The target is the reverse transcriptase zinc-binding domain-containing protein of Daucus carota subsp. sativus.

Target sequence: MPKCAFFFWLAIKNRLLTKDKMRLFEMQVDPRCVLCNGGLESSHHLFSNCPFFAALRAESPVQFNADWDLCRTGAFFIGNTSRIKKRIGGLFIAVAIYHTWKERNFRIHNVGKHNSPSRVLLRVKEMVRERLFSCNSFKRMAANHPGIIPLLY

Starting minibinder sequence: SDIKKLEKLYDKGDYKGARKLLKKIIKKLLKEDDDDDDDDDEKKFKKYFIVMFYAQDFPDDDDLLELQMKLYKKRDKRLAQ

In silico complex, binder last:
Amino acid sequence: MPKCAFFFWLAIKNRLLTKDKMRLFEMQVDPRCVLCNGGLESSHHLFSNCPFFAALRAESPVQFNADWDLCRTGAFFIGNTSRIKKRIGGLFIAVAIYHTWKERNFRIHNVGKHNSPSRVLLRVKEMVRERLFSCNSFKRMAANHPGIIPLLY
Amino acid sequence: SDIKKLEKLYDKGDYKGARKLLKKIIKKLLKEDDDDDDDDDEKKFKKYFIVMFYAQDFPDDDDLLELQMKLYKKRDKRLAQ
């Protein structure tokens, strides 16, 4: 099972073990979000309010609901969005969640070292392209919708 | 205990050692018989979450990720019964 799918599923099921949950087990963890320093780490913060993740979400080819609790019910997209854009958007958000979690851990393990949202976004888009272009059904769909390819860059 | 050893490795910044220990701990948890200890369900539950919390720190470690997924599936199977 791909890494991104696993962490996406953990986030959707509220089973990603963020610092707020670990305080319930009386662990001494610094509760601050290392991505923004403007809030406490929770799944809601990371994927709704955190400026780092918001910067990634803003670059999605489809408009996502900014409220993660609504996204977890299945209401990911705002407005009418074509089937191919939903496929790209769904993959984009899963990859963005994975790379957000990677950067969070990178900063915890490498104090004072940060990858910018722009650099992380580049890695997100690269992985989305690699996954989509390995898929024959997507290649056939993109051949019929040439405006789709520029959205991946 | 295993958790205290893991915490000491984190305090030293020895994340390579922490990953090795996590793999060892998860392999042991995968081998445990579900029937051994009904009276310690809360203690086992807490240990599982703490171990998974640390393991999630290393999303690039493919071997550790595979062990995490196996442990998650094993626990989910027990809940289904």

Every structure and outcome here is computed, with no affinity measurement behind it.

The first mutant combines Y10N in the binder's helix 1 with Q56W in helix 3. The starting design, our baseline, cannot be placed reliably on the target, so neither old residue has known partners. The predicted outcome is a loss of affinity. The mutant cannot be placed either, leaving the cause open.

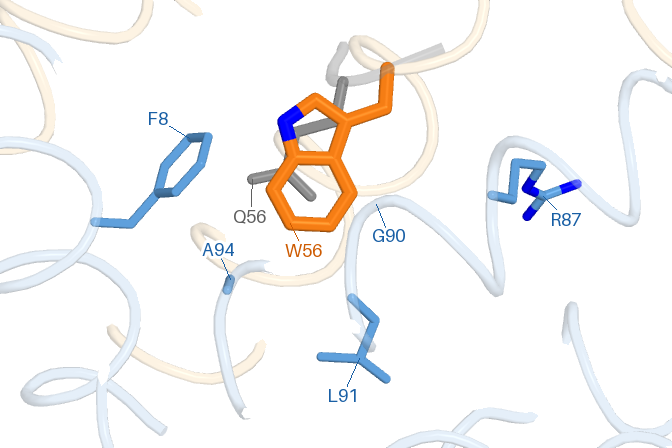
Q56W near target F8, R87 and L91, with the old binder overlaid on the new pose; old side chains are gray, new ones orange and target residues blue. These views use one predicted model apiece and draw its polar contacts as dashes; the description keeps to bonds found in a majority of the models.

Y15H in helix 2 comes with M69L in helix 4, both at positions without assigned contacts. For binding, the pair is predicted to be harmful. No dependable interface emerges to separate the smaller ring's effect from the branched leucine's.

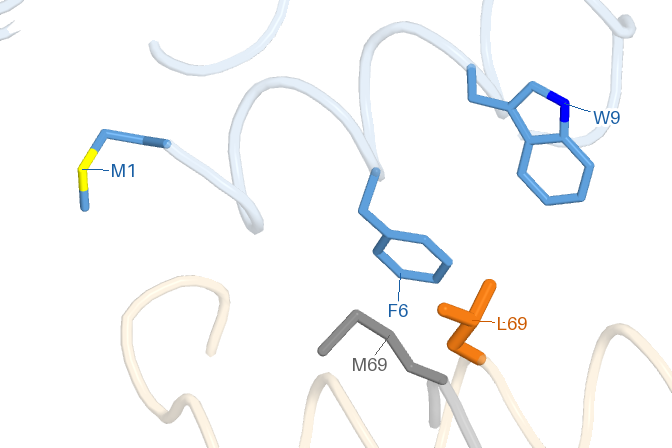
M69L beside target M1, F6 and W9.

F53W enlarges an aromatic in helix 3, and P59W replaces a proline in the following loop; their original partners are unknown. According to the prediction, the binder becomes worse at holding the target. Its position stays uncertain, so we cannot blame either tryptophan.

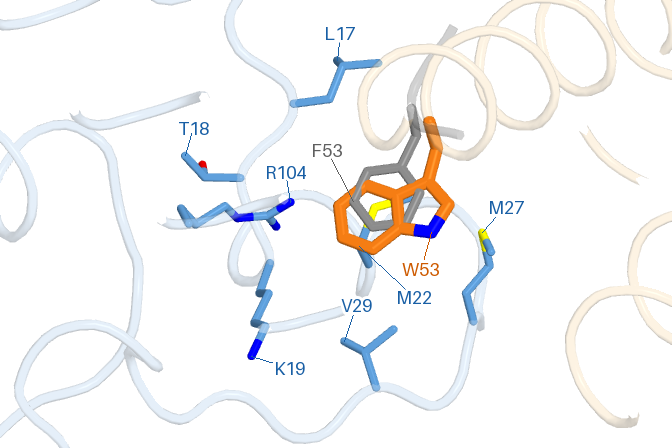
F53W among target L17, K19, M22 and M27.

M69F swaps a flexible methionine, with no established contacts, for a rigid ring. The modelled grip stays about as it was. Added hydrophobic bulk here does not settle the binder onto the target.

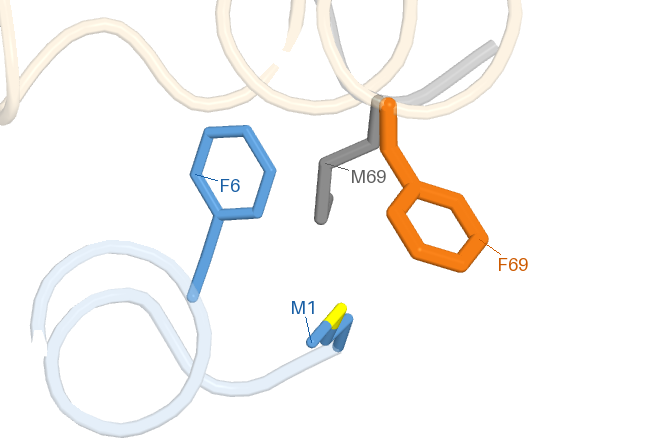
M69F beside target M1 and F6.

Y10G removes the side chain of a tyrosine whose partners are undefined. The prediction is lower affinity, again without a trustworthy complex. Both replacements of Y10 discard its ring, which may matter, though glycine could also weaken the helix.

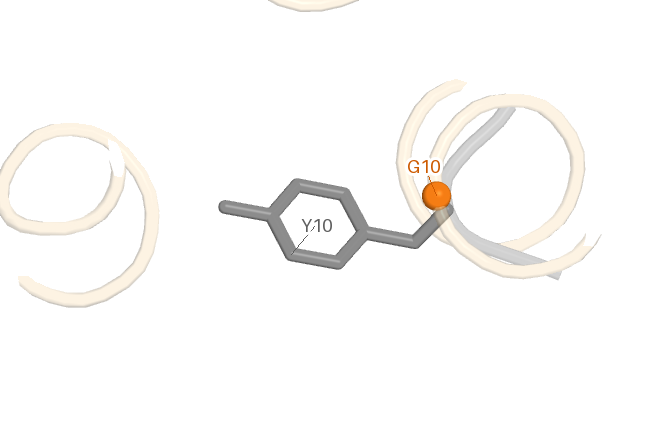
Y10G with the old binder overlaid on the new pose and no target residue close enough to draw.

Y15R and the loop substitution F58P replace two aromatics with no known contacts. Together they are expected to hurt binding. The placement is too uncertain to say whether lost rings, added charge or a stiffer loop is responsible.

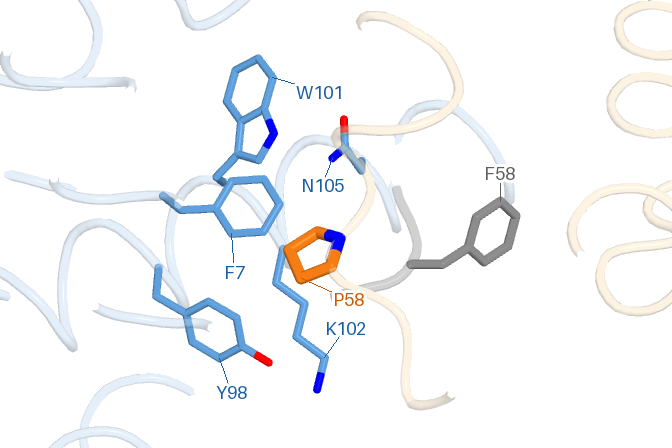
F58P near target F7, W101 and N105, with the old binder overlaid on the new pose.

F53E puts an acid in helix 3 while D60L takes one from the loop, both at sites of unknown contact. The model has this mutant holding the target less well. It offers no credible interface to explain why.

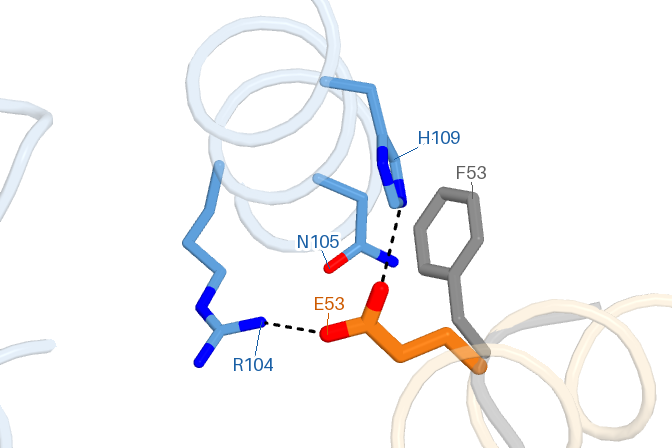
F53E near target R104, N105 and H109, with the old binder overlaid on the new pose.

K46M neutralizes a helix 3 lysine that has no assigned partner. The predicted grip loosens, and the arrangement remains unresolved. Methionine keeps much of lysine's length, so the missing charge may be the cause.

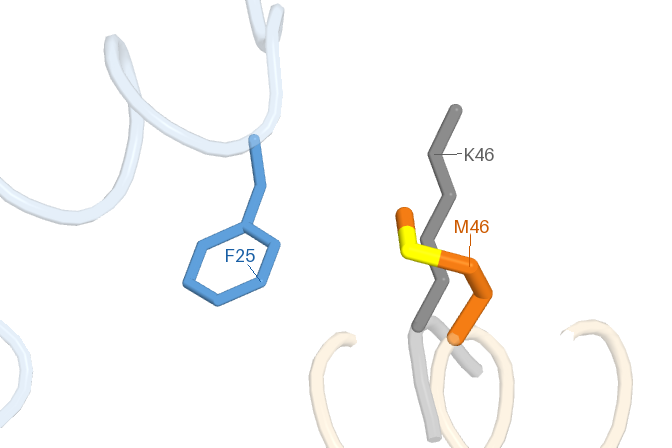
K46M beside target F25.

K46E and Q56E place two acids in helix 3, where the old contacts are still undefined. The computed result is a drop in affinity. No reliable contacts appear; removing K46's positive charge may contribute, but Q56E confounds the comparison.

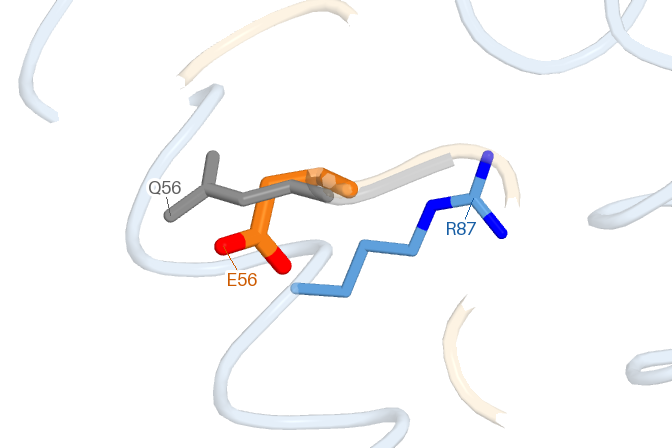
Q56E near target R87, with the old binder overlaid on the new pose.

D57P replaces an aspartate with no known partner at the end of helix 3. For predicted binding, it is of little consequence. The binder can now be placed, with P57 against target N105, but this is not enough to displace the baseline.

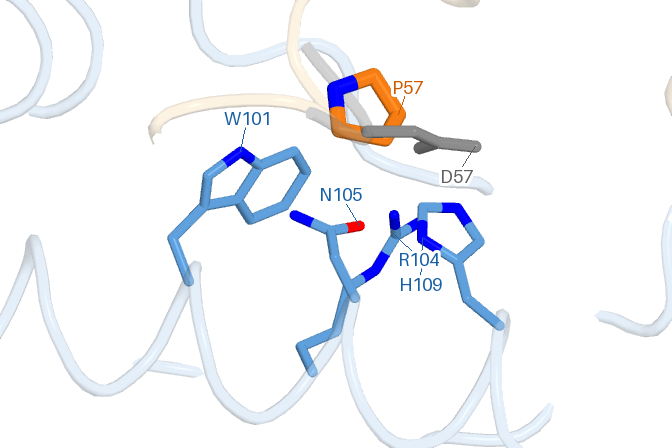
D57P near target W101, R104, N105 and H109.

D60E lengthens a loop acid and D62N neutralizes one in helix 4, neither with established contacts. By the prediction, the binder holds the target about as well as before. These conservative substitutions leave its placement unsettled.

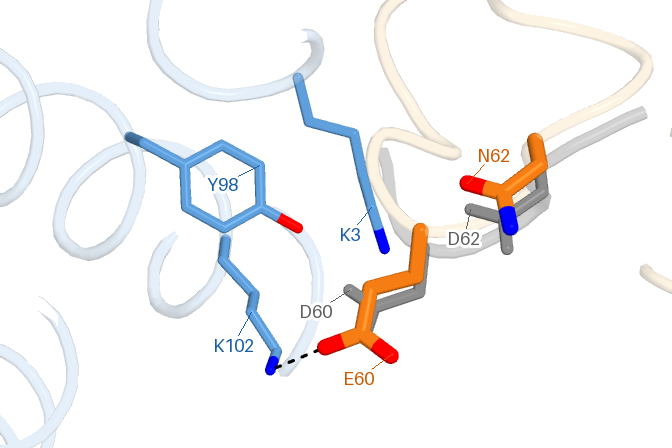
D60E and D62N near target K3, Y98 and K102.

K46R exchanges the lysine, still without a defined partner, for another base. The computed grip is essentially unchanged. No firm contacts emerge, but tolerance of arginine and not methionine suggests a preference for positive charge.

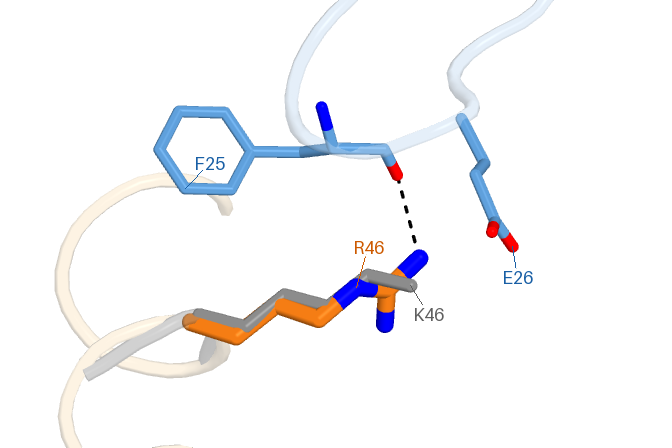
K46R beside target F25 and E26.

Y15H now appears alone, at a position whose contacts remain unknown. The predicted outcome is weaker binding. There is no structural explanation, but this substitution could account for the earlier loss without any help from M69L.

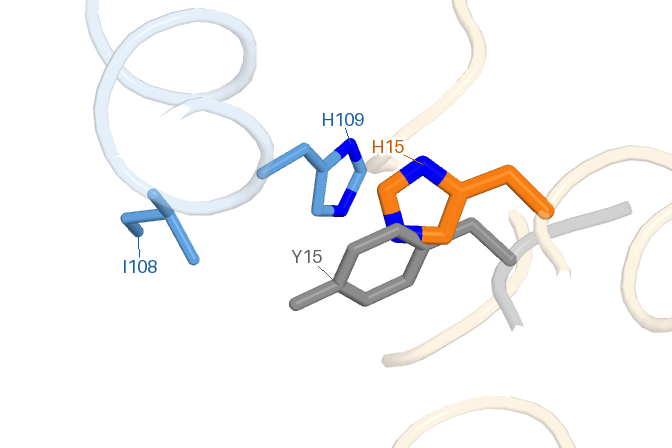
Y15H beside target I108 and H109.

P59Q replaces the loop proline, which has no assigned contacts, with a polar amide. For binding, it is predicted to be highly beneficial, and it becomes the baseline. In a now well-defined complex, Q59 lies against target F7, W101 and K102. It hydrogen bonds to N105 and to the backbone of Y98 and K102. Glutamine probably suits this site because its carbon stem can rest against aromatics while its amide makes bonds that proline's ring cannot.

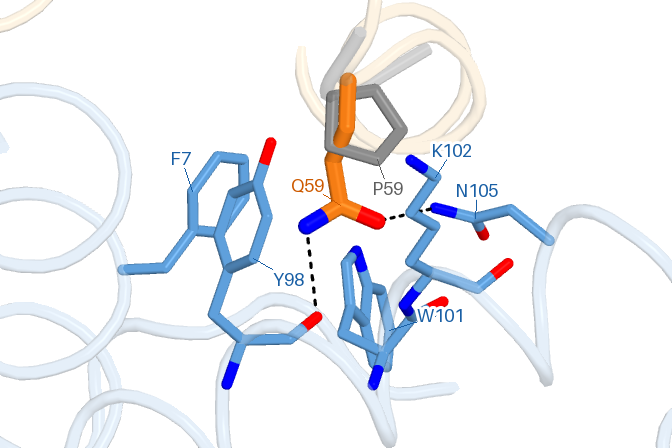
P59Q among target F7, Y98, W101, K102 and N105.

L65V and M69Q both alter helix 4, where L65 touches target K3, F6 and F7, and M69 touches F6. According to the prediction, the binder becomes better at holding the target, and both are carried forward. V65 keeps K3 and F7 but gives up F6. Q69 retains F6, adds contact with M1 and hydrogen bonds to its backbone. Elsewhere, the backbones of binder D57 and Q59 gain hydrogen bonds to N105 and K3 respectively, while Q56 loses its side-by-side contact with W101. A smaller residue and a new polar anchor may seat the helix better, though their contributions cannot be separated.

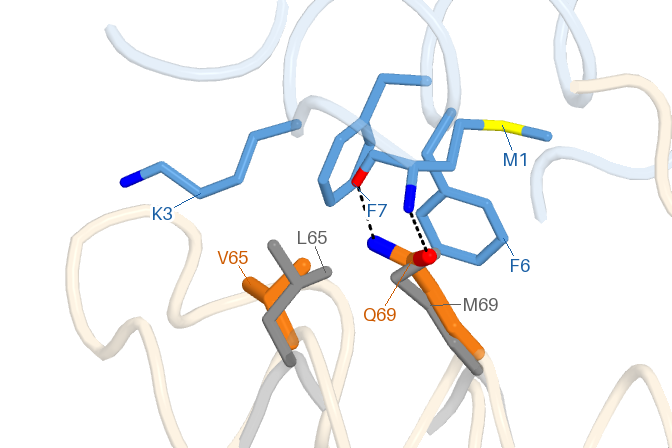
L65V and M69Q beside target M1, K3, F6 and F7.

Q59P and Q69E replace two amides. Q59 rests on target F7, W101 and K102 and bonds to K3, Y98, K102 and N105; Q69 touches M1 and F6 and bonds to M1. The modelled grip loosens, so the baseline stands. P59 still fills the site, but its only hydrogen bond runs from its backbone to Y98, and E69 keeps only F6. Binder Y10 also loses its bond to H109. Neither new side chain can donate a hydrogen bond, which plausibly outweighs the contacts gained nearby.

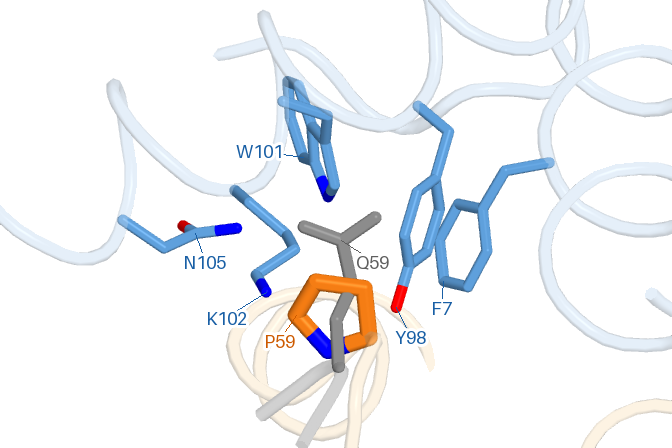
Q59P among target F7, Y98, W101, K102 and N105.

Y15V shrinks a residue that leans on target H109. F53Y adds a hydroxyl to a ring surrounded by L17, K19, M22, M27 and V29. The prediction is a loss of affinity, and neither is kept. V15 only grazes H109, and Y53 loses K19. Around H109, binder Y10 trades its hydrogen bond for simple contact, while D57 gains a bond. Since histidine at 15 also fared poorly, losing that tyrosine is a reasonable suspect.

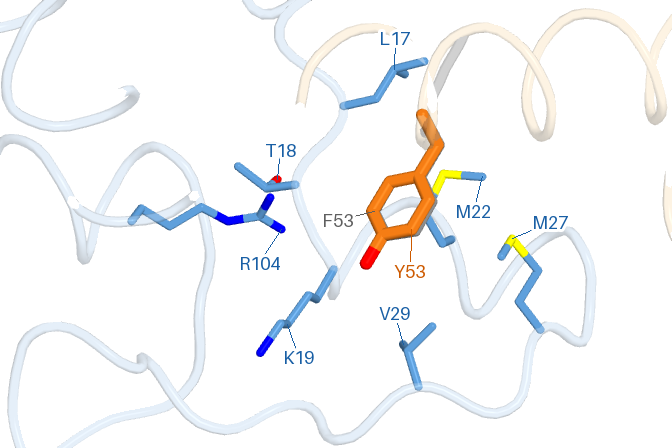
F53Y among target L17, K19, M22, M27 and V29.

K46Y replaces a lysine lying against target F25, and Y72F removes the hydroxyl from a helix 4 ring touching L10 and R15. The pair is predicted to be severely harmful, and the baseline is retained. The binder no longer finds a dependable position. This fits a preference for a base at 46, but the missing hydroxyl could matter as well.

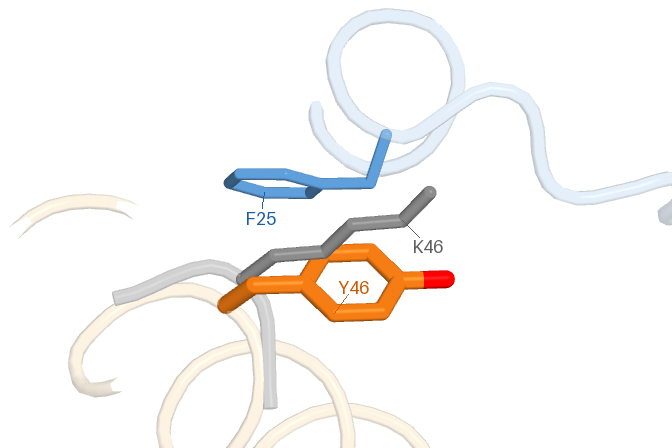
K46Y beside target F25, with the mutant overlaid on the earlier design's pose.

F53Y returns, this time with D57Q. F53 touches target L17, K19, M22, M27 and V29, while D57 forms a salt bridge with R104 and a backbone hydrogen bond to N105. The model has the binder holding the target better, and both substitutions join the baseline. Y53 keeps L17, M22 and M27. Q57 gives up the salt bridge, rests on N105 and hydrogen bonds to H109. Binder Q56 gains contact with L10 and a bond to the backbone of R15, and Y10 settles against H109, although Q56 and Q59 lose their bonds to N105. Because F53Y appears in both a loss and a gain, its companion may be decisive, but neither substitution is tested alone.

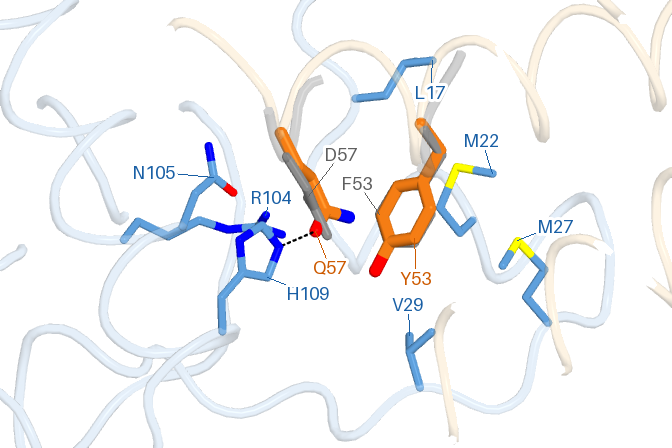
F53Y and D57Q near target L17, M22, M27, R104, N105 and H109.

This is the best design overall, predicted to bind far better than the start through a confidently modelled interface. It carries F53Y, D57Q, P59Q, L65V and M69Q.

Final sequence: SDIKKLEKLYDKGDYKGARKLLKKIIKKLLKEDDDDDDDDDEKKFKKYFIVMYYAQQFQDDDDLVELQQKLYKKRDKRLAQ

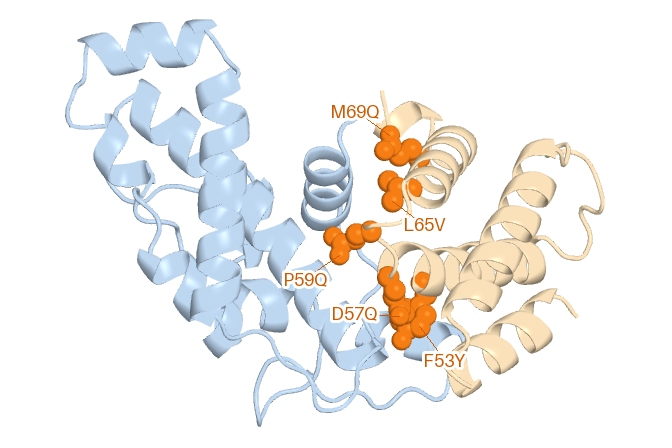
The whole final complex, with the target pale blue, the binder pale orange and side chains that differ from the start as orange spheres.

Against this target, the predictions favor glutamines that combine close packing with hydrogen bonds to the target's backbone. The clearest case is binder Q59, among target F7, Y98, W101 and K102. Q56 similarly reaches the backbone of R15 and L17, and Q69 that of M1, while Q57 bonds to H109.

Around these anchors, the models favor hydrophobic cover. Binder F45, F49, I50, Y53 and Y54 meet the patch of target L17, M22, F25 and M27, while V65 sits by K3 and F7. Y10 and Y15 flank H109, and Y72 lies against F6, W9, L10 and R15, hydrogen bonding to W9. Binder D60, D62 and D76 pair with target K102, K3 and R15 respectively, and position 46 appears to prefer lysine or arginine.

The predictions argue against proline at 59, trading away the tyrosines at 10 and 15, and removing the charge at 46. Acids at 53, 56 or 69, tryptophans at 53, 56 or 59, and Y72F also warrant caution, though each fares poorly only as part of a pair.